# Editing an antibody Fv against a FAS1 domain-containing protein

The target is a FAS1 domain-containing protein: MKDIVETAMEAGSFKTLVTAVQAAGLVDALKSPGPFTVFAPNDEAFSKLPAGTVEGLLKDLPKLKSVLTYHVISGKVMSAQAIQLATTQKPARVPTLQGSPVELKLEGLFTKVLYVNNAKVIATDIEATNGVIHVIDSVILPPNM

The starting Fv, with its heavy chain (HC) and light chain (LC) each numbered sequentially: VH: QVQLQESGPGLVKPSETLSLTCTVSGFSLDNYGDHWVRQAPGKGLEWLGVIYSEGTPDYNTPFTSRLTISVDTSKNQFSLKLSSVTAADTAVYYCAREDFGVLEHWGQGTLVTVSS VL: EIVLTQSPDFQSVTPKEKVTITCRASQSVGNVLHWYQQKPDQSPKLLIKHASKLESGIPSRFSGSGSGTDFTLTINSLEAEDAATYYCQQSMLIPFTFGQGTKLEIK

Co-folded model of the target and the binder:
């Protein structure tokens, strides 16, 4: 079984995320024992950003690092636990590696779907040696960005 | 070698505003949270709130109407204002810096007494 | 809010004995629970982070275990300098919360 970084690289659908993590110098941090939970935007999620946004972030490494670490929370939070937190707290405010919290919530009229902020969780429970990856359909941004 | 130091008046009159400043030195973290925690004499630790490096605060529920935490990045300081104090607010006040949910660095604490 | 309940509130202990302190969370915090030591008139000092990771510079007689709702701090051979109050703290959810504390005294 591979760590979070290796797992994202092997999947093939996180090329932008992996490039960004490498450029921000976060590879060693995300290979540490953690455990971590990563809300990973896939390449389609990045494509929803306004044109030039990713390029701009790559030229502003402190801001890039802030955005990337906002996708990481402490601990191995499997989808069942994330749903439990979102159910009991409405919403659950969970600190990130960036510092500022994300909100976990369930939304939908007939079928409840897990969200982190405004991003839909579209695949869950991709386990790694040092944590778990959940795939999200858009990039989440820290407050005041 | 992150160092934190609380400062402010040790005595505050009832109904007035308690105001403290924490000065941070000897470091650089790009992403952090700066916290206030208090401890009434002989009692346990009580989390008051946090301000994150991007300037967003979060407060413990009982304090949302009375507590303001703010940051002055040009001075490497963050501050606490607690309005309408009573004797129940007498405590040692600590500032602390968070690294990924863990309060790794603590100030020495400052006693604030609320008394007429 | 997540309530953390420690047990015992107080314990008088003979040097070299094994000491166990528990912390129970009102709902799961995964492994996002930390332990602090506070000696009289001092600031809290981090001992254990993320349930079981020993902080650098802390003696190996300290260890932590548990996940979810039930956590344990263990001191495997108590020394006189370990007389202090011990707190658990969770950071899974805002607001952060502390347990009520466990005071250890040397008999």
């Amino acid at each position: 079984m591979k760590d979070i970084v290796e797992t994202a690289m092997e999947a093939g659908s996180f090329k932008t995320l992996v490039t960004a993590v490498q450029a921000a110098g976060l590879v060693d941090a995300l290979k540490s024992p953690g455990p971590f939970t990563v809300f990973a935007p896939n390449d389609e999620a990045f494509s929803k950003l306004p044109a030039g946004t990713v390029e701009g972030l790559l030229k502003d490494l402190p801001k890039l690092k802030s955005v990337l670490t906002y996708h990481v929370i402490s601990g191995k939070v499997m989808s069942a636990q994330a749903i439990q937190l979102a159910t009991t707290q409405k919403p659950a405010r969970v600190p990130t590696l960036q510092g500022s919290p994300v909100e976990l919530k369930l939304e939908g009229l007939f079928t409840k779907v897990l969200y982190v902020n405004n991003a839909k969780v579209i695949a869950t429970d991709i386990e790694a040696t040092n944590g778990v990856i959940h795939v999200i359909d858009s990039v989440i941004l820290p407050p005041n960005m | 070698q992150v160092q934190l130091q609380e400062s402010g008046p040790g005595l505050v009159k009832p109904s007035e505003t308690l105001s403290l400043t924490c000065t941070v030195s000897g470091f650089s973290l790009d992403n952090y949270g700066d916290h206030w925690v208090r401890q009434a004499p002989g009692k346990g630790l009580e989390w008051l709130g946090v301000i994150y490096s991007e300037g967003t605060p979060d407060y413990n529920t009982p304090f949302t109407s009375r507590l303001t935490i703010s940051v002055d990045t040009s001075k490497n300081q963050f501050s606490l204002k607690l309005s309408s104090v009573t004797a129940a607010d007498t405590a040692v006040y600590y500032c602390a810096r968070e690294d990924f949910g863990v309060l790794e660095h603590w100030g020495q604490g400052t006693l604030v007494t609320v008394s007429s | 809010e997540i309530v953390l309940t420690q047990s015992p509130d107080f314990q008088s202990v003979t040097p070299k004995e094994k000491v166990t302190i528990t912390c129970r969370a009102s709902q799961s915090v995964g492994n996002v629970l930390h332990w602090y030591q506070q000696k009289p008139d001092q600031s809290p000092k981090l001992l254990i982070k993320h349930a079981s990771k020993l902080e650098s510079g802390i003696p190996s007689r300290f260890s932590g275990s548990g996940s979810g709702t039930d956590f344990t701090l263990t001191i495997n051979s108590l020394e006189a300098e370990d007389a202090a109050t011990y707190y658990c703290q969770q950071s899974m959810l805002i607001p952060f919360t502390f347990g009520q504390g466990t005071k250890l005294e040397i008999k």

The structures and binding effects described here are all computed, and would need confirming by experiment.

## HC E54L

The first candidate, HC E54L in CDR-H2, is predicted to bind more weakly than the starting design, our initial template. The glutamate hydrogen-bonds to target S100, rests against P143 and makes a backbone hydrogen bond with N144. Leucine only grazes this region, which suggests that a hydrophobic side chain cannot replace the polar anchoring. E54 stays.

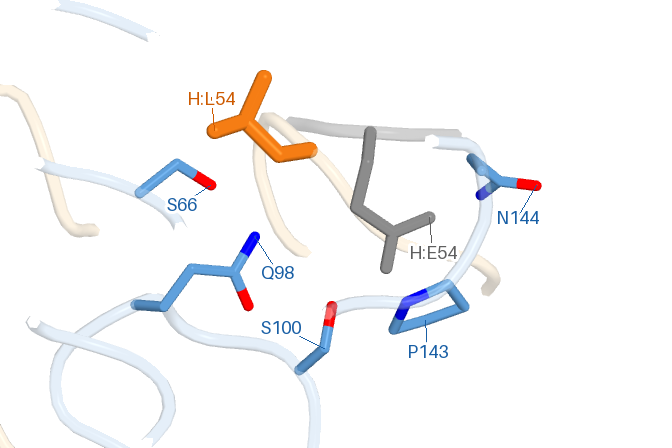
HC E54L beside target S100, P143 and N144, with the old side chain gray, the new one orange and target residues blue. Each close-up shows one of several predicted models, with close polar atoms joined by dashes; only those that persist from model to model count as bonds in the text.

## HC T56S/G101N

With HC T56S/G101N, the Fv is predicted to bind more tightly. In CDR-H3, G101 has no stable contact, whereas asparagine reaches the backbone of target T96 and hydrogen-bonds to it. In CDR-H2, serine gives up the threonine's hydrogen bond to target N144. HC F100 also loses its packing against target S74 and T96.

The new backbone bond is a plausible source of the gain, but neither edit is tested alone. Both go into the template.

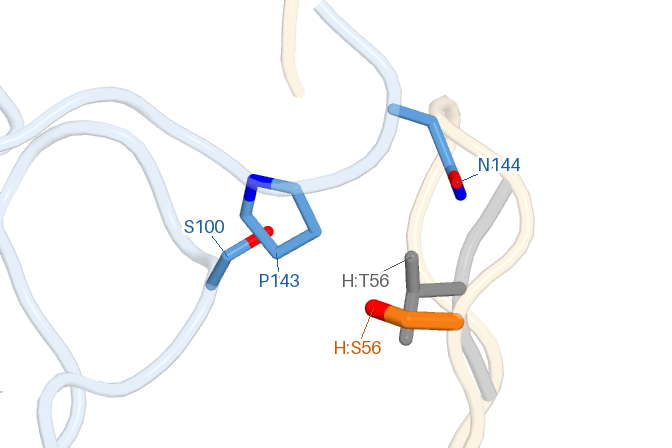
HC T56S with target S100, P143 and N144.

## LC L93I

LC L93I, in CDR-L3, leaves predicted binding essentially unchanged. Leucine lies against L85 and Q89 on a target helix and A92 on the following strand. Isoleucine, which branches closer to the backbone, keeps the helix contacts and misses A92, apparently at little cost. The template retains leucine.

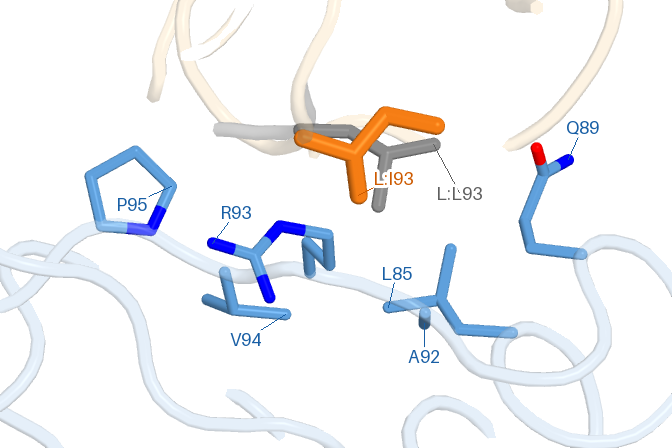
LC L93I with target L85, Q89 and A92.

## LC S91E/L93F

This candidate, LC S91E/L93F, is predicted to bind much more weakly and is set aside. In the template, S91 just brushes target P95, while L93 sits against the helix. The edited Fv cannot be placed reliably on the target, so there are no new contacts to read. A poorly accommodated charge at 91 or a bulky ring at 93 could each be responsible.

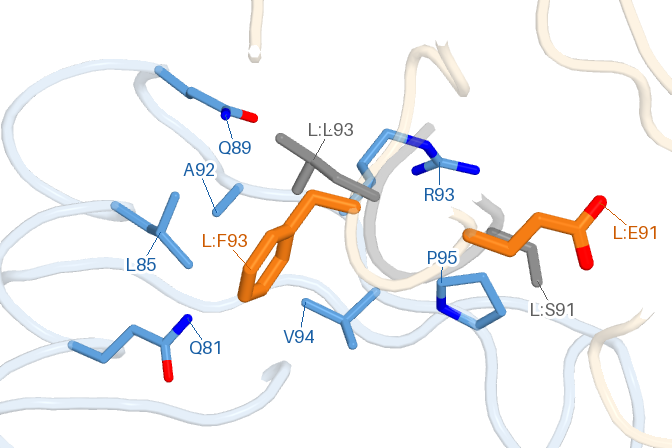
LC S91E/L93F with target Q81, L85, Q89 and P95.

## LC S91L

Predicted binding falls sharply with LC S91L. Leucine, like serine, only skims target P95, so the local contacts do not explain the loss. The differences appear on the other chain: HC E54 lets go of target S100 and P143, and HC N101 loses its bond to the target T96 backbone. A new salt bridge from HC D30 to target K65 does not make up for this.

A larger residue at 91 may disturb how the loops of the two chains sit together. Serine stays.

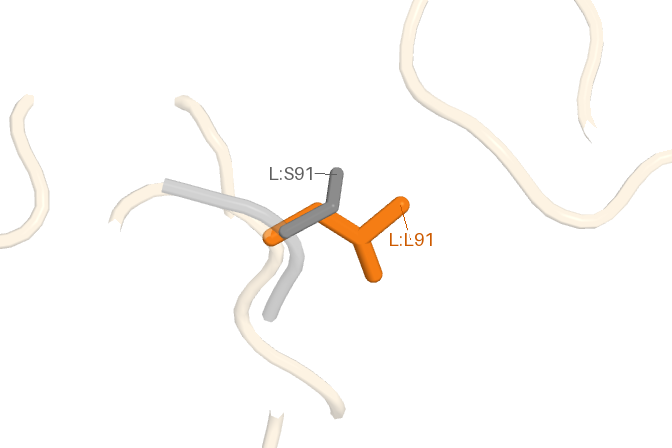
LC S91L, with no target residue near enough to be drawn.

## LC L93T

LC L93T is predicted to bind about as tightly as the template. Threonine still lies against target L85 and Q89 and adds a hydrogen bond to Q89, but it no longer reaches A92. Next door, LC I94 loses its contact with target P101. This looks like an even trade of packing for a polar contact, and the edit is not carried forward.

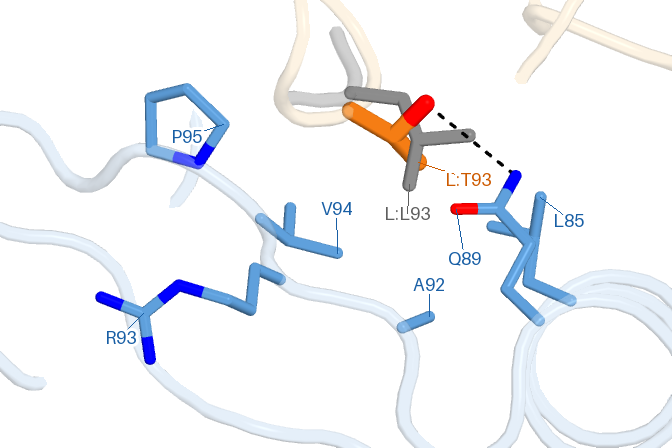
LC L93T with target L85, Q89 and A92.

## LC M92F/L93Y

Combining LC M92F/L93Y gives a candidate predicted to bind more weakly. Locally, both rings find partners. F92 extends the methionine's contact with target V77 to Q81 and L85. Y93 keeps target L85 and Q89, exchanges A92 for V94 and hydrogen-bonds to Q89.

Elsewhere, however, the hydrogen bonds from HC N101 to target T96 and from LC S28 to target Q81 disappear. Fitting adjacent aromatic rings may shift the Fv enough to break them. The template is unchanged.

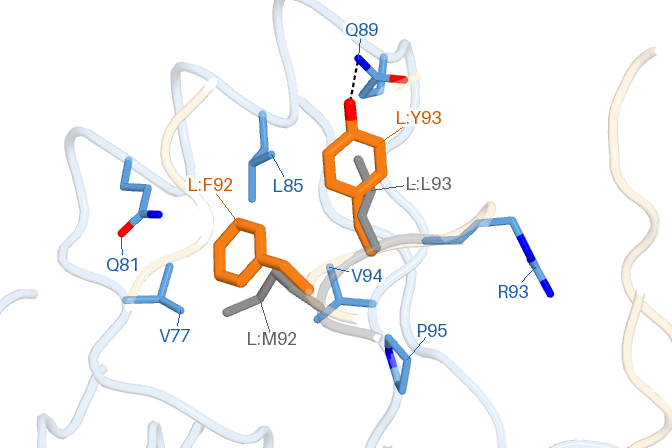
LC M92F/L93Y with target V77, Q81, L85, Q89 and V94.

## HC N101Y/LC L93D

HC N101Y/LC L93D is predicted to bind far more weakly. No dependable model of the complex emerges, so we can reason only from what is removed. Tyrosine is unlikely to reproduce the short asparagine's bond to the target T96 backbone, and aspartate puts a charge where leucine meets target L85 and A92. Either could be costly, and neither is kept.

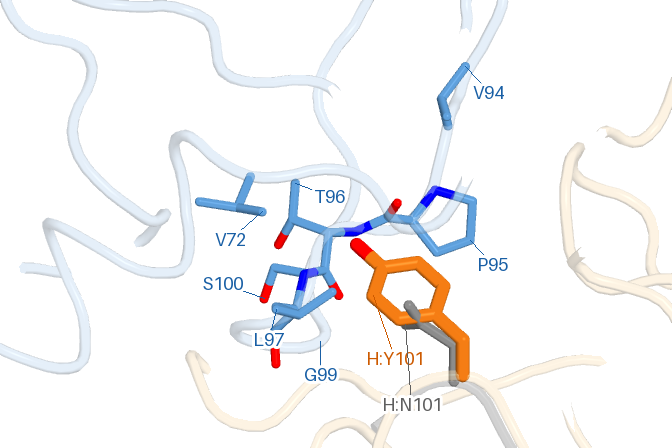
HC N101Y laid onto the earlier design's pose, with target P95, T96 and L97.

## LC M92F

On its own, LC M92F is predicted to bind much more tightly. The template's methionine contacts target V77, while phenylalanine spans both V77, in a loop, and L85, on the helix. A rigid, broad ring seems to cover this hydrophobic patch better than a flexible chain, even though LC N31 and I94 lose their contacts with target P35 and P101, respectively.

This candidate differs from LC M92F/L93Y only at 93, so the tyrosine is the liability in that pair, at least beside F92. M92F joins the template.

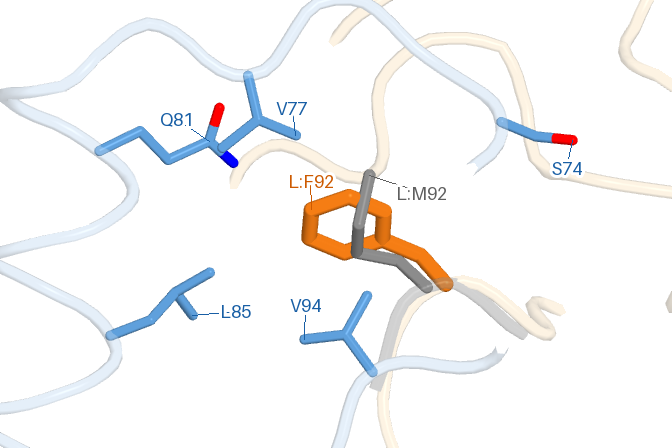
LC M92F with target V77, Q81 and L85.

## HC D30E

HC D30E, in CDR-H1, makes no appreciable difference to predicted binding. Aspartate has no persistent partner, and the longer glutamate reaches target P62. Its neighbour HC N31 also picks up a hydrogen bond to target Q98. These additions seem to be worth little, perhaps because they lie at the rim of the site, and D30 stays.

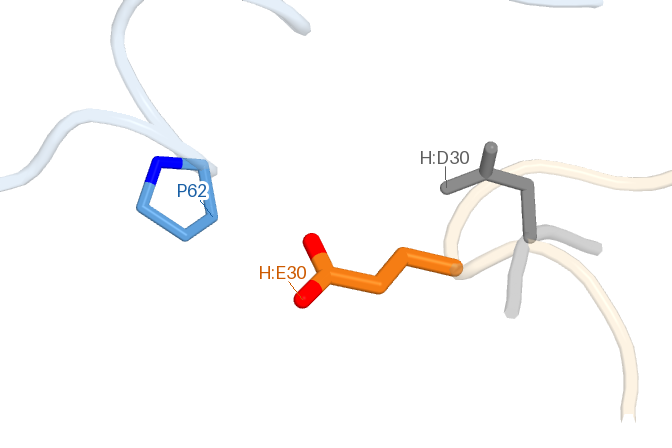
HC D30E with target P62.

## HC G33A

The HC G33A candidate is predicted to bind on a par with the template. Neither glycine nor alanine at this CDR-H1 position engages the target steadily. Some contacts appear elsewhere, including a hydrogen bond from HC N101 to target S74, without a net benefit. The methyl group appears tolerated but is not adopted.

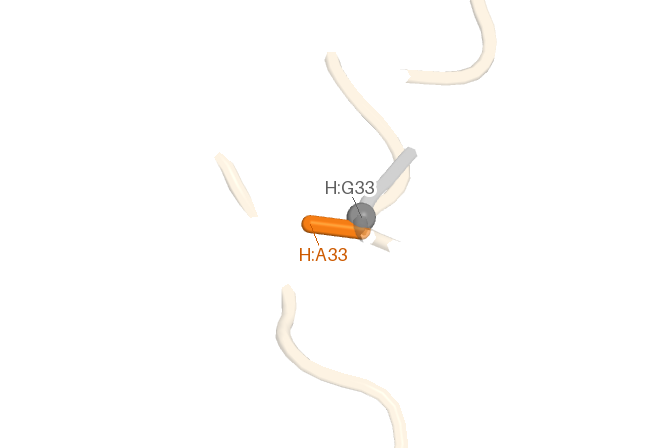
HC G33A, with no target residue close enough to show.

## HC E54Y

Predicted binding weakens with HC E54Y. In the current template, glutamate hydrogen-bonds to target S100 and N144 and lies against S100 and P143. Tyrosine abandons all of these for a contact with target M145, and new hydrogen bonds from HC N31 and Y52 do not compensate.

Together with E54L, this suggests that the site favors the carboxylate's particular reach and hydrogen bonding over hydrophobic or aromatic bulk. The template keeps E54.

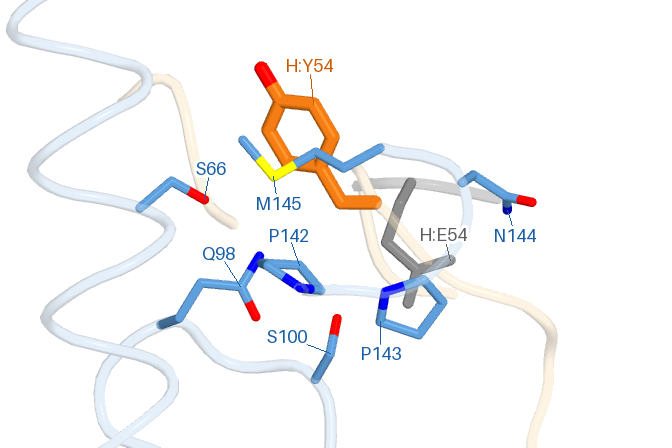
HC E54Y with target S100, P143, N144 and M145.

## HC S53G/D58R

The CDR-H2 pair HC S53G/D58R is predicted to bind much more weakly. D58 forms a salt bridge with target R93. Arginine finds a different one, with target E103, but brings its positive charge close to R93. Glycine removes the serine's marginal contact with target Q98 and may loosen the loop, and the adjacent HC E54 loses hydrogen bonds to target S100 and N144.

Repulsion and added flexibility are both reasonable explanations, which this candidate cannot separate. Both edits are dropped.

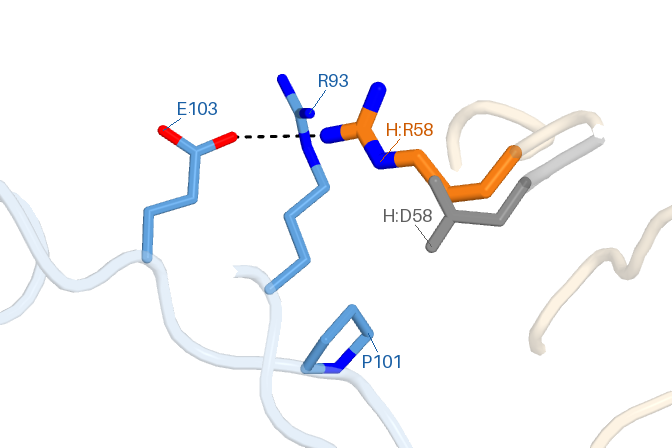
HC D58R with target R93, P101 and E103.

## LC G30T

LC G30T, in CDR-L1, is predicted to bind more tightly. Glycine makes no lasting contact, whereas threonine settles against target G75. Since G75 has no side chain, a small binder residue can probably approach the loop's backbone closely and fill unused space. Across the interface, HC N31 gains a hydrogen bond to target Q98 and HC S56 meets target P143, which may contribute. This candidate becomes the template.

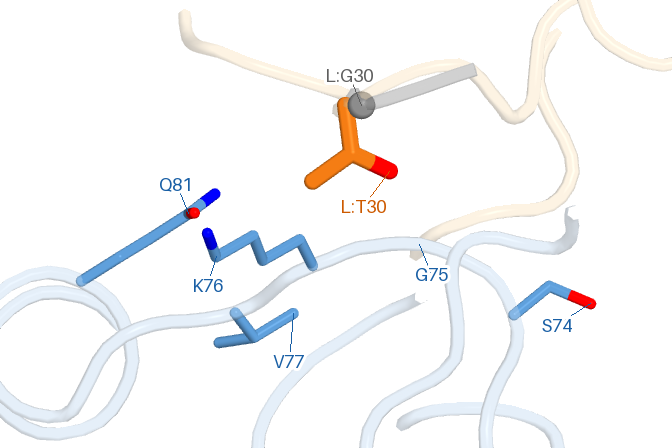
LC G30T with target S74, G75 and K76.

## LC T30E

With LC T30E, predicted binding holds about level. Glutamate keeps the contact with target G75, extends along K76 and hydrogen-bonds to that lysine's backbone, with no salt bridge seen. Meanwhile, HC N31 and S56 lose the contacts they have just gained. The changes may simply cancel, and threonine remains.

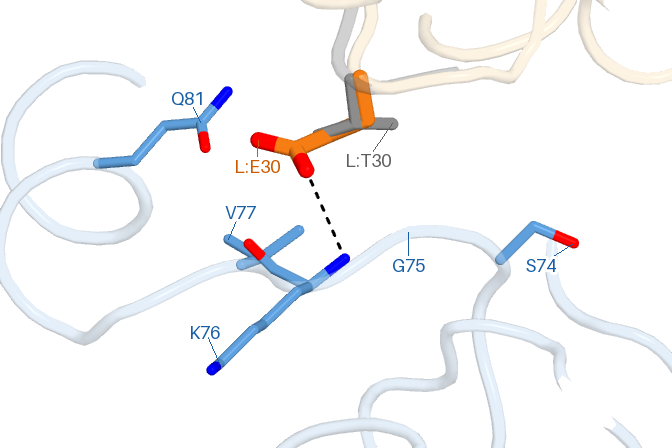
LC T30E with target G75, K76 and V77.

## LC F92L/I94Y

LC F92L/I94Y is predicted to bind far more weakly than the template. Leucine at 92 only grazes the target, losing the ring's packing across V77 and L85. Tyrosine at 94 preserves the main-chain hydrogen bond with target R93 and the contacts with P95 and P101, and adds packing against R93.

Given the gain from M92F, losing the ring is the likelier cause, though a cost from the larger residue at 94 cannot be excluded. Neither edit is retained.

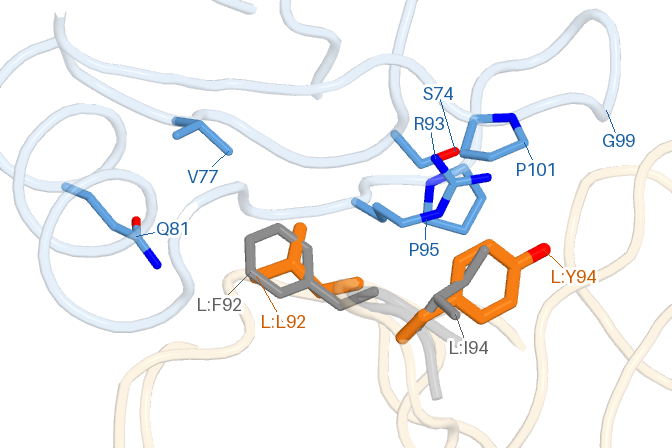
LC F92L/I94Y with target V77, R93, P95 and P101.

## HC N101I/LC L93F

A large drop in predicted binding follows HC N101I/LC L93F. The template's asparagine hydrogen-bonds to target S74 and the T96 backbone. Isoleucine's side chain can do neither and instead leans on target P95. Phenylalanine at LC 93 keeps target Q89 but trades L85 and A92 for V94. Both edits remove plausibly useful contacts, so the loss cannot be assigned to one, and the template stands.

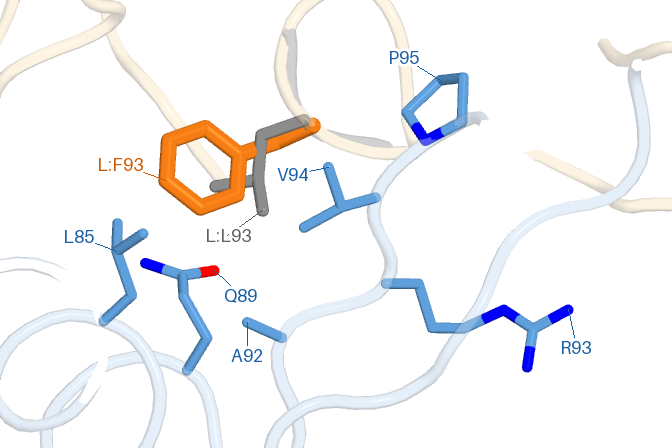
LC L93F with target L85, Q89, A92 and V94.

## HC T56S/G101N with LC G30T/M92F

The best design of the run carries HC T56S/G101N and LC G30T/M92F, and is predicted to bind much more tightly than the starting Fv. Its interface is modelled with confidence.

Its sequence is: VH: QVQLQESGPGLVKPSETLSLTCTVSGFSLDNYGDHWVRQAPGKGLEWLGVIYSEGSPDYNTPFTSRLTISVDTSKNQFSLKLSSVTAADTAVYYCAREDFNVLEHWGQGTLVTVSS VL: EIVLTQSPDFQSVTPKEKVTITCRASQSVTNVLHWYQQKPDQSPKLLIKHASKLESGIPSRFSGSGSGTDFTLTINSLEAEDAATYYCQQSFLIPFTFGQGTKLEIK

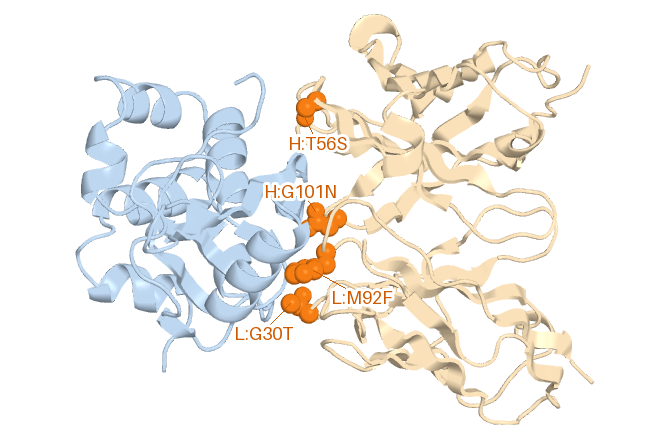
The whole final complex, with the target pale blue, the binder pale orange and side chains that differ from the start as orange spheres.

## What this target wants from a binder

On the light chain, the predictions favor well-fitted packing. The clearest preference is phenylalanine at LC 92, across target V77 and L85. Beside it, LC 93 suits a modest, uncharged side chain: leucine, isoleucine and threonine fare alike. At LC 30, threonine against target G75 improves on glycine, and glutamate does about as well. LC I94 pairs its backbone with target R93 and, with LC F96, covers target P95, though neither position is edited alone.

On the heavy chain, the predictions favor polar contacts: glutamate at HC 54 for target S100 and N144, aspartate at HC 58 opposite target R93, and asparagine at HC 101 for target S74 and the T96 backbone. The evidence for 58 and 101 comes only from paired edits. HC Y52, never varied, lies along target G99 to P101, while the conservative edits at HC 30 and 33 bring no gain.

The predictions argue against leucine or tyrosine at HC 54, enlarging LC S91, and tyrosine at LC 93 next to F92. Less directly, they disfavor phenylalanine or aspartate at LC 93, a positive charge facing target R93, and hydrophobic or aromatic residues at HC 101. Extra local contacts seem to help most when the hydrogen bonds across the rest of the interface survive.